Q: The target is a TerB family tellurite resistance protein from Spirochaetales, possibly just one domain of it: MFETDDKKQLFANWLWNVANADNNIAQEEIQIINNIGLALGLKEVKYKEIKQVVIDDVEKAFLLRELFRLAISDKDFADAEKNIIAKFIKEFEIDKEIVTATEKWANSYLENEKQYYNVINNLLVS

The starting binder is a nanobody: QVQLQESGGGLVQAGGSLKLSCTASGLTIGTYYMGWFRQIARKKREFVASISSSGGSTNYLDSVKGRFIISRDDAKNTLYLQMNSLKPEDTAVYYCAAGFIFDEDDPDDYMTYWGQGTQVTVSS

Co-folded model of the target and the binder:
């Protein structure tokens, strides 16, 4: 999965596109990008112009999940980031079933974080 | 268990107004593109209006532009559709929908969660 340098660079480019969608990269996003880059064996994660790369459905689903994970990291999930992810989905013709599963995963993550934040908030205000 | 619940539909005379509400549970609408869709009897469901998670971007079906106003109250977790100058052709079941992303070319494709609908009937 993402075994070639071109596929790794495609991955890095889309992470960069999401993180830089509004020209304001959050510190949490930098941390996530660096951690993903290390997992892929990349020395640095930055945008680099490449030729068109073909990826399979497993690679598409994994990259989509990582783009969502990056976008929800700062709680804002800005419209600019959503627009970049929508472009990825359209360009790679991601199946609606995969998109739906990824959105449901992201919603469950956010709701779980909200539930635990309520625990912390109750302790602070008591 | 995500639920979107529409309300505020009913019977109204042509030229009148209605305000639809959609209250969400199991999701926080502030992180979603929210939309209104309608199904006219025996026709495909059509896009009516959308609002981005920031509220800074709205989109409208051409035939309702200037008459309908989409809005959201994130504190109440509620989406609204103010419908003014209603016409008999606005008669439909109106649906609330939510998705993290929105595609202007295919507005319903990435709407993950849907309400059950509320009937709006405009008499001539």
């Amino acid at each position: 999965m993402f075994e070639t340098d071109d596929k790794k660079q495609l991955f890095a480019n889309w992470l960069w596109n999401v993180a830089n969608a509004d020209n304001n990269i959050a510190q949490e996003e930098i941390q996530i990008i660096n951690n993903i880059g290390l997992a892929l064996g990349l020395k640095e994660v930055k945008y680099k112009e490449i030729k068109q790369v073909v990826i399979d459905d497993v690679e598409k689903a994994f990259l989509l999940r990582e783009l969502f994970r990056l976008a929800i990291s700062d709680k804002d999930f800005a419209d600019a980031e959503k627009n970049i992810i929508a472009k990825f989905i359209k360009e790679f013709e991601i199946d609606k079933e995969i998109v739906t599963a990824t959105e449901k995963w992201a919603n469950s993550y956010l709701e779980n974080e909200k539930q635990y934040y309520n625990v912390i908030n109750n302790l602070l205000v008591s | 268990q995500v639920q979107l619940q529409e309300s505020g539909g009913g019977l109204v005379q042509a030229g009148g107004s209605l305000k639809l509400s959609c209250t969400a549970s199991g999701l926080t609408i502030g992180t979603y593109y929210m939309g209104w869709f309608r199904q006219i009897a025996r026709k495909k469901r059509e896009f009516v209006a959308s609002i981005s998670s920031s509220g800074g971007s709205t989109n409208y079906l051409d035939s309702v532009k200037g008459r309908f106003i989409i809005s959201r109250d994130d504190a109440k977790n509620t989406l609204y559709l103010q419908m003014n100058s209603l016409k008999p052709e606005d008669t439909a079941v109106y649906y609330c929908a939510a998705g993290f992303i929105f595609d202007e070319d295919d507005p319903d494709d990435y709407m993950t969660y849907w309400g059950q609908g509320t009937q709006v009937t405009v008499s001539s």

How does it sit?

A: Structures and outcomes here are all computed, so each verdict reflects a modelled interface and not an experiment. Numbering is sequential along each chain, not an antibody scheme.

The nanobody covers a mostly helical face. Its CDR3 sets F100 and I101 against a patch that includes target F68, F77, I85 and A86, while D103, D105 and D109 form salt bridges with target K90 and K96. CDR2 serines hydrogen-bond to target D79, and CDR1 reaches target K82, N107 and E111. Each variant is compared with the parent, the best design so far.

Q: In CDR1, Y33 touches target K82 and N83. F100 lies against target F68, F77 and L110, and I101 against I85 and A86. How does Y33E/F100K/I101Y change affinity?

A: It probably lowers it sharply. The prediction gives no reliable placement for the binder, so new contacts are unknown. A lysine facing a largely nonpolar patch is a plausible cause, but the mutations cannot be separated.

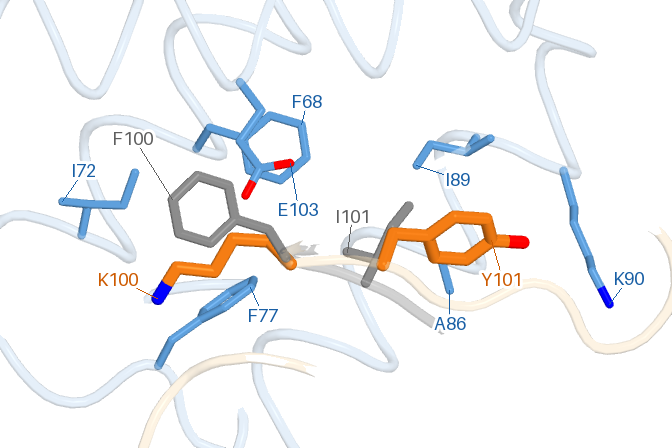
F100K and I101Y near target F68, F77, A86 and I89, with old side chains gray, new ones orange and target residues blue. In every panel, a dashed line is a polar contact in that particular model; the text counts only contacts that most of the models share.

Q: Y32 hydrogen-bonds to target N107, and CDR3's T112 meets target E103 and K104. Would Y32N/T112S disrupt binding?

A: No, it is predicted to enhance binding, and this variant becomes the parent. N32 has no persistent partner, while S112 keeps the threonine's contacts. Binder T28 loses its bond to target E111, but the backbones of F100 and I101 now hydrogen-bond to target E103. Smaller side chains may let CDR3 settle closer.

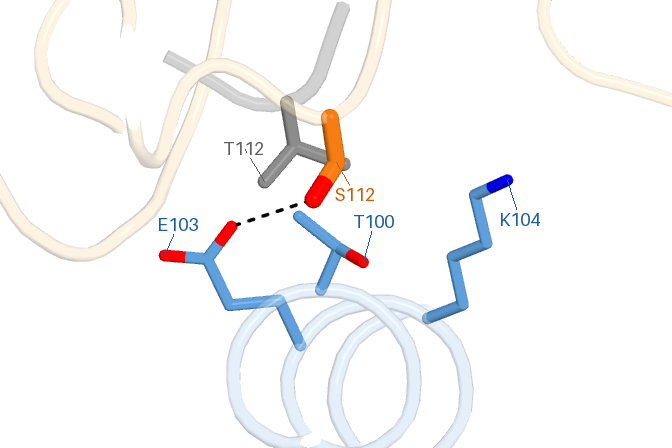
T112S beside target T100, E103 and K104.

Q: I101 now touches target F68, I85, A86 and I89, and D103 pairs with target K90. Is I101L/D103R worth making?

A: Probably not; predicted binding falls steeply. L101 loses target A86, I89 and the backbone bond to E103. R103 puts a positive charge beside target K90, so repulsion probably compounds a poorer fit.

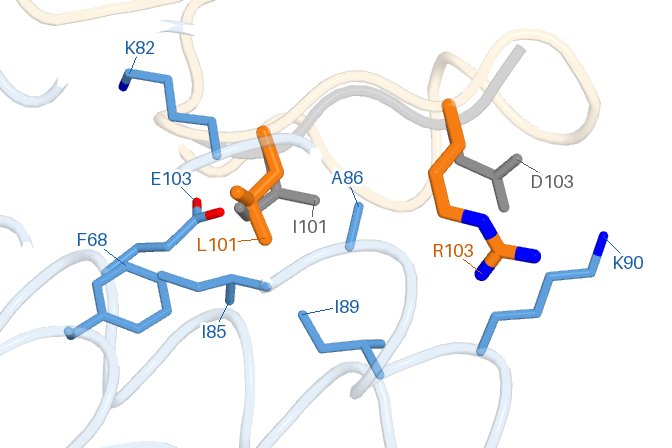
I101L and D103R with target F68, I85, A86, I89 and K90.

Q: Y33 rests on target K82, D103 has its K90 salt bridge, and CDR3's M111 has no regular partner. What does Y33F/D103S/M111P do to affinity?

A: It probably lowers it. F33 touches target D79 and K82, but neither S103 nor P111 engages the target. Losing the salt bridge is a likely cost. Proline may also distort the loop, since I101 slips off target F68 and I85.

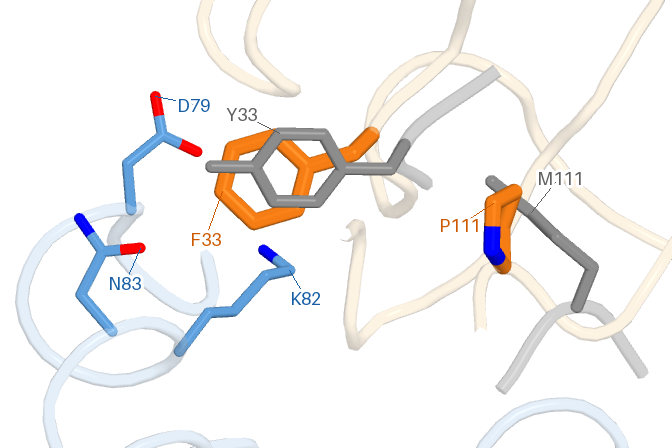
Y33F and M111P, with target D79, K82 and N83.

Q: Would Y33L/F100L/S112I disrupt binding? Y33 leans on target K82, F100 spans the patch from F68 to L110, and S112 hydrogen-bonds to target E103.

A: Yes, binding is predicted to weaken. L33 only grazes target K82, and L100 keeps the aromatic neighbours but loses K82 and L110. I112 lies against target T100, E103 and K104 without the hydrogen bond. Any of these losses could contribute.

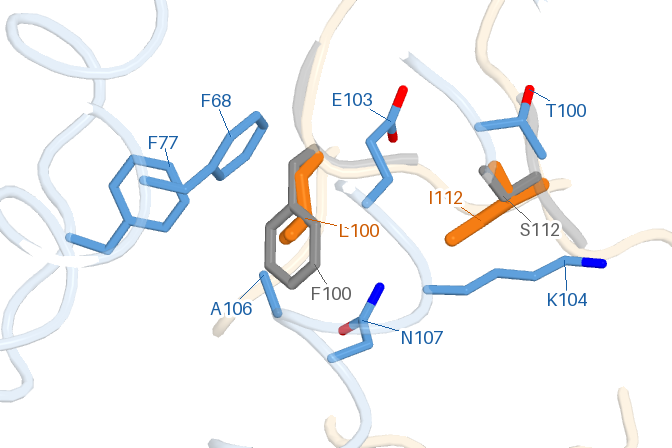
F100L and S112I among target F68, F77, T100, E103 and K104.

Q: CDR1's T28 skims target E111 and K114, CDR2's S54 bonds to target D79, and CDR3's G99 brushes target E103. Is T28I/S54G/G99K worthwhile?

A: Probably not; a large drop in binding is predicted. I28 gains contact with target N107, L110 and E111, but G54 and K99 find no partner. Binder S52 and S53 also lose bonds to target D79, suggesting that CDR2's grip loosens.

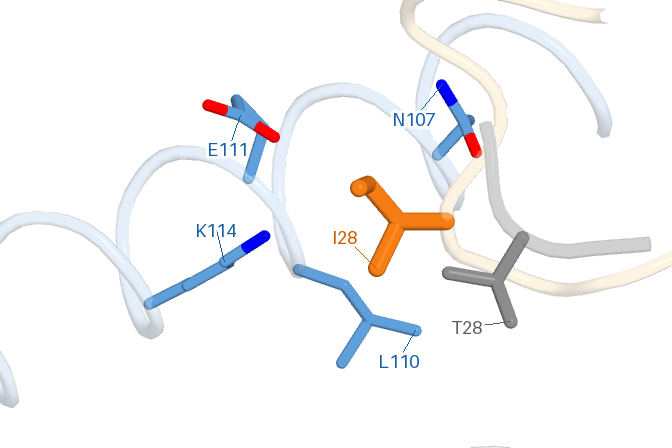
T28I near target N107, L110, E111 and K114.

Q: CDR1's T31 bonds through its backbone to target K82, F100 covers the aromatic patch, and S112 meets target E103 and K104. How does T31S/F100L/S112F affect affinity?

A: It probably lowers it a great deal. S31 keeps the backbone bond, while L100 again loses target K82 and L110. F112 lies along target K96, V99, T100 and E103, and binder Y110 and Y113 lose their lysine contacts. The new ring may crowd these neighbours.

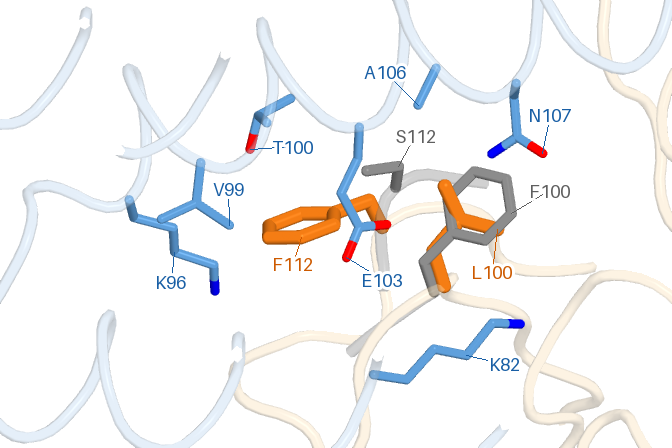
F100L and S112F with target K82, K96, V99, T100 and E103.

Q: CDR1's L27 sits loosely by target N107 and E111, F100 contacts target F68, F77, A106 and L110, and CDR3's Y113 rests on target K104 and N107. Would L27M/F100I/Y113D disrupt binding?

A: No, stronger binding is predicted, and this is the new parent. M27 stays peripheral. I100 keeps target F68, F77 and K82 but gives up A106 and L110, while binder T31 now reaches F77 and L110. D113 forms a salt bridge with target K104. That charge pair is an appealing explanation, though no mutation is isolated.

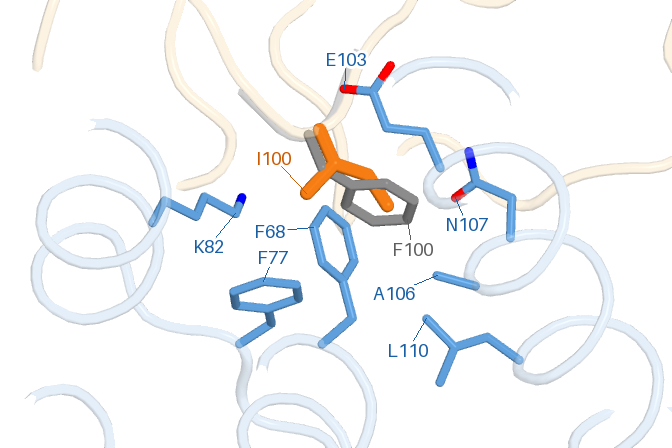
F100I among target F68, F77, K82, A106 and L110.

Q: T28 now hydrogen-bonds to target E111 and K114, G99 lies near target E103, and D113 pairs with K104. Is T28Y/G99H/D113Q worth it?

A: Probably not; binding is expected to fall markedly. All the new side chains touch the target only lightly. Tyrosine does not reproduce the threonine's hydrogen bonds, and neutral glutamine cannot form the salt bridge, which together may explain the drop.

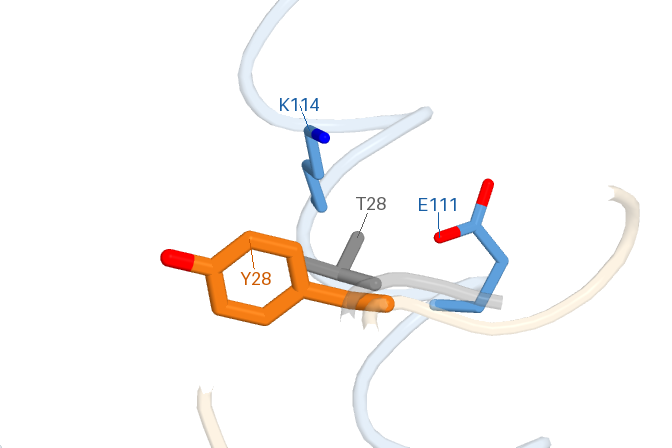
T28Y beside target E111 and K114.

Q: T31 lies against target F77 and L110, and S112 against target T100, E103 and K104, with a backbone bond to K104. How does T31I/S112L change affinity?

A: It probably lowers it substantially. I31 and L112 keep the same neighbours, though the backbone bond to target K104 goes, as do CDR1 bonds to target N107 and E111. Extra bulk may shift the loops, but the contacts hardly explain so large a loss.

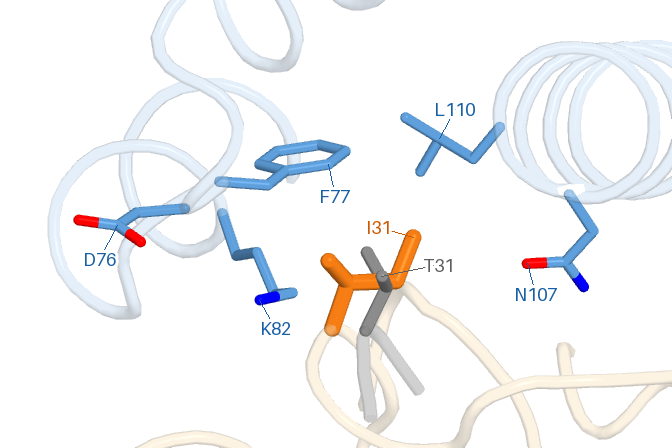
T31I near target F77, K82 and L110.

Q: D109 and D113 form salt bridges with target K96 and K104. Would D109S/D113L disrupt binding?

A: Yes, severe disruption is predicted. S109 scarcely reaches target K96, L113 has no lasting contact, and binder Y110 also leaves K96. Both mutations remove a negative charge facing a lysine, which strongly suggests that charge pairing matters along this edge.

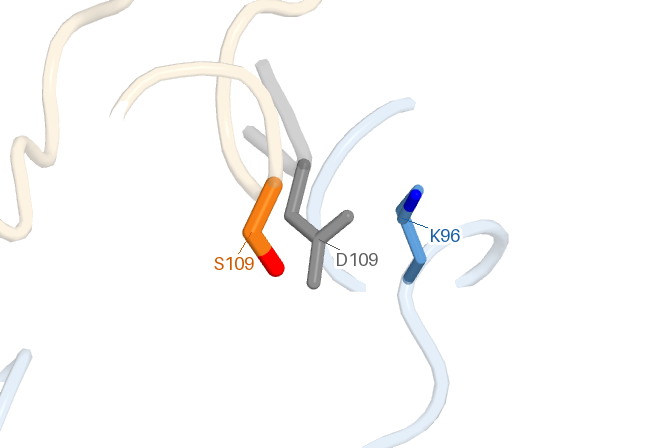
D109S beside target K96.

Q: CDR1's G26 just brushes target E111, and T28 bonds to E111 and K114. Is G26F/T28L worth trying?

A: Probably not; weaker binding is predicted. F26 adds little contact, and L28 trades the hydrogen bonds for contact with target N107. Binder D113 also loses its salt bridge to K104. This charged rim seems to offer little to large hydrophobic side chains.

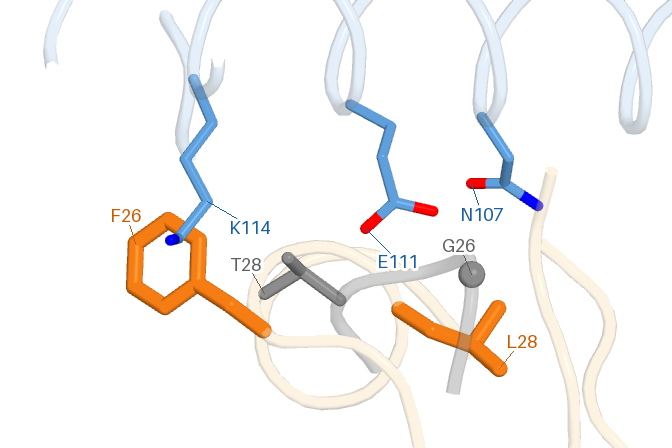
G26F and T28L near target N107, E111 and K114.

Q: Y33 now only skims target D79 and K82, S53 hydrogen-bonds to both, and G99 brushes target E103. What does Y33I/S53N/G99S do to affinity?

A: It probably lowers it sharply. I33 and S99 make only slight contact. N53 keeps the bond to target K82 but loses D79, as does its neighbour S54, so serine probably fits this spot better. Every variant replacing G99 also fares much worse, hinting that the loop needs glycine, although other mutations always accompany it.

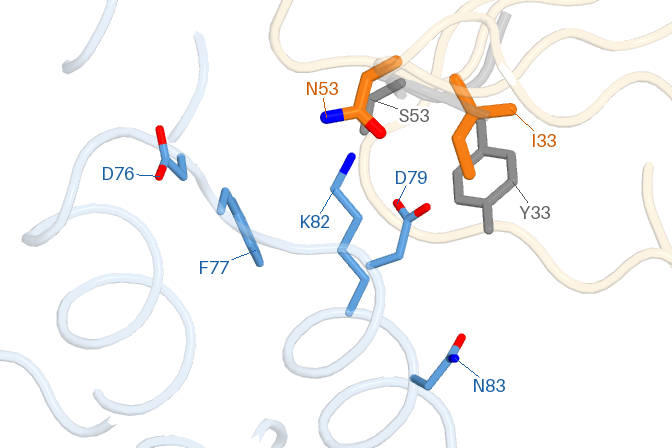
Y33I and S53N with target D79, K82 and N83.

Q: S53 bonds to target D79 and K82, I101 fits against target F68, I85, A86 and I89, and CDR3's Y110 covers target I89, K96 and V99. Would S53N/I101V/Y110V disrupt binding?

A: Yes, binding is predicted to suffer heavily, and no dependable arrangement of the complex emerges. The valines may be too small to cover the nonpolar surface around target I89, but there are no contacts to confirm it.

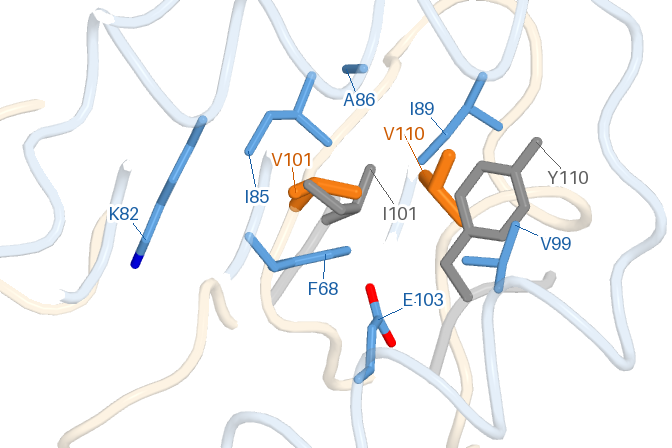
I101V and Y110V with target F68, I85, A86, I89 and V99.

Q: I101 occupies that same nonpolar site, and M111 lightly touches target T100. Is I101S/M111P worth making?

A: Probably not; predicted binding drops steeply, again without a trustworthy placement. Serine would remove most of the hydrophobic contact, and proline could bend CDR3 unfavourably. Either could be responsible.

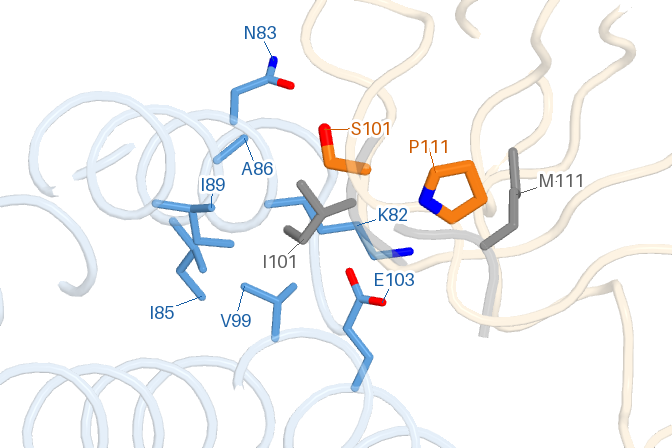
I101S and M111P with target I85, A86, I89 and V99.

Q: Which design is best overall?

A: The one carrying L27M/Y32N/F100I/T112S/Y113D. It is predicted to bind far better than the start, and its interface is modelled with confidence.

Its sequence is: QVQLQESGGGLVQAGGSLKLSCTASGMTIGTNYMGWFRQIARKKREFVASISSSGGSTNYLDSVKGRFIISRDDAKNTLYLQMNSLKPEDTAVYYCAAGIIFDEDDPDDYMSDWGQGTQVTVSS

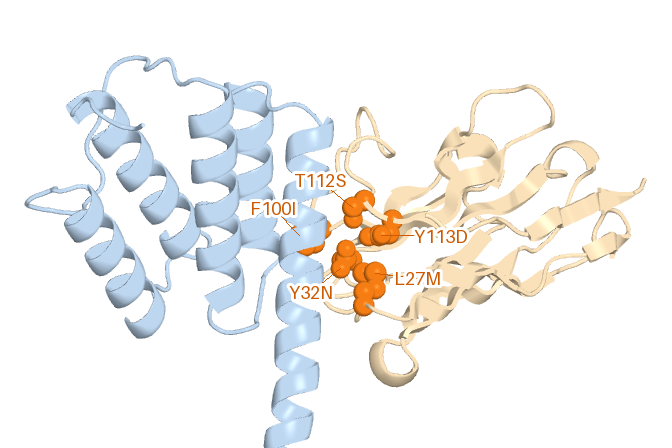
The whole final complex, with the target pale blue, the binder pale orange and side chains that differ from the start as orange spheres.

Q: What does this target want from a binder?

A: The predictions favor a hydrophobic CDR3 centre edged with acids. Binder position 100 suits isoleucine or phenylalanine against target F68 and F77, I101 covers target I85, A86 and I89, and Y110 lies over I89 and V99. Aspartates at binder positions 103, 105, 109 and 113 answer target K90, K96 and K104.

Around these, they favor small polar residues: S53 and S54 at target D79, T28 at target E111 and K114, T31 by target F77, and S112 beside target E103 and K104.

They disfavor removing or reversing those negative charges, adding hydrophobic bulk at binder positions 28 or 112, replacing I101 or G99, and putting proline at 111. Because the mutations come in groups, these preferences are inferences rather than separate tests of each residue.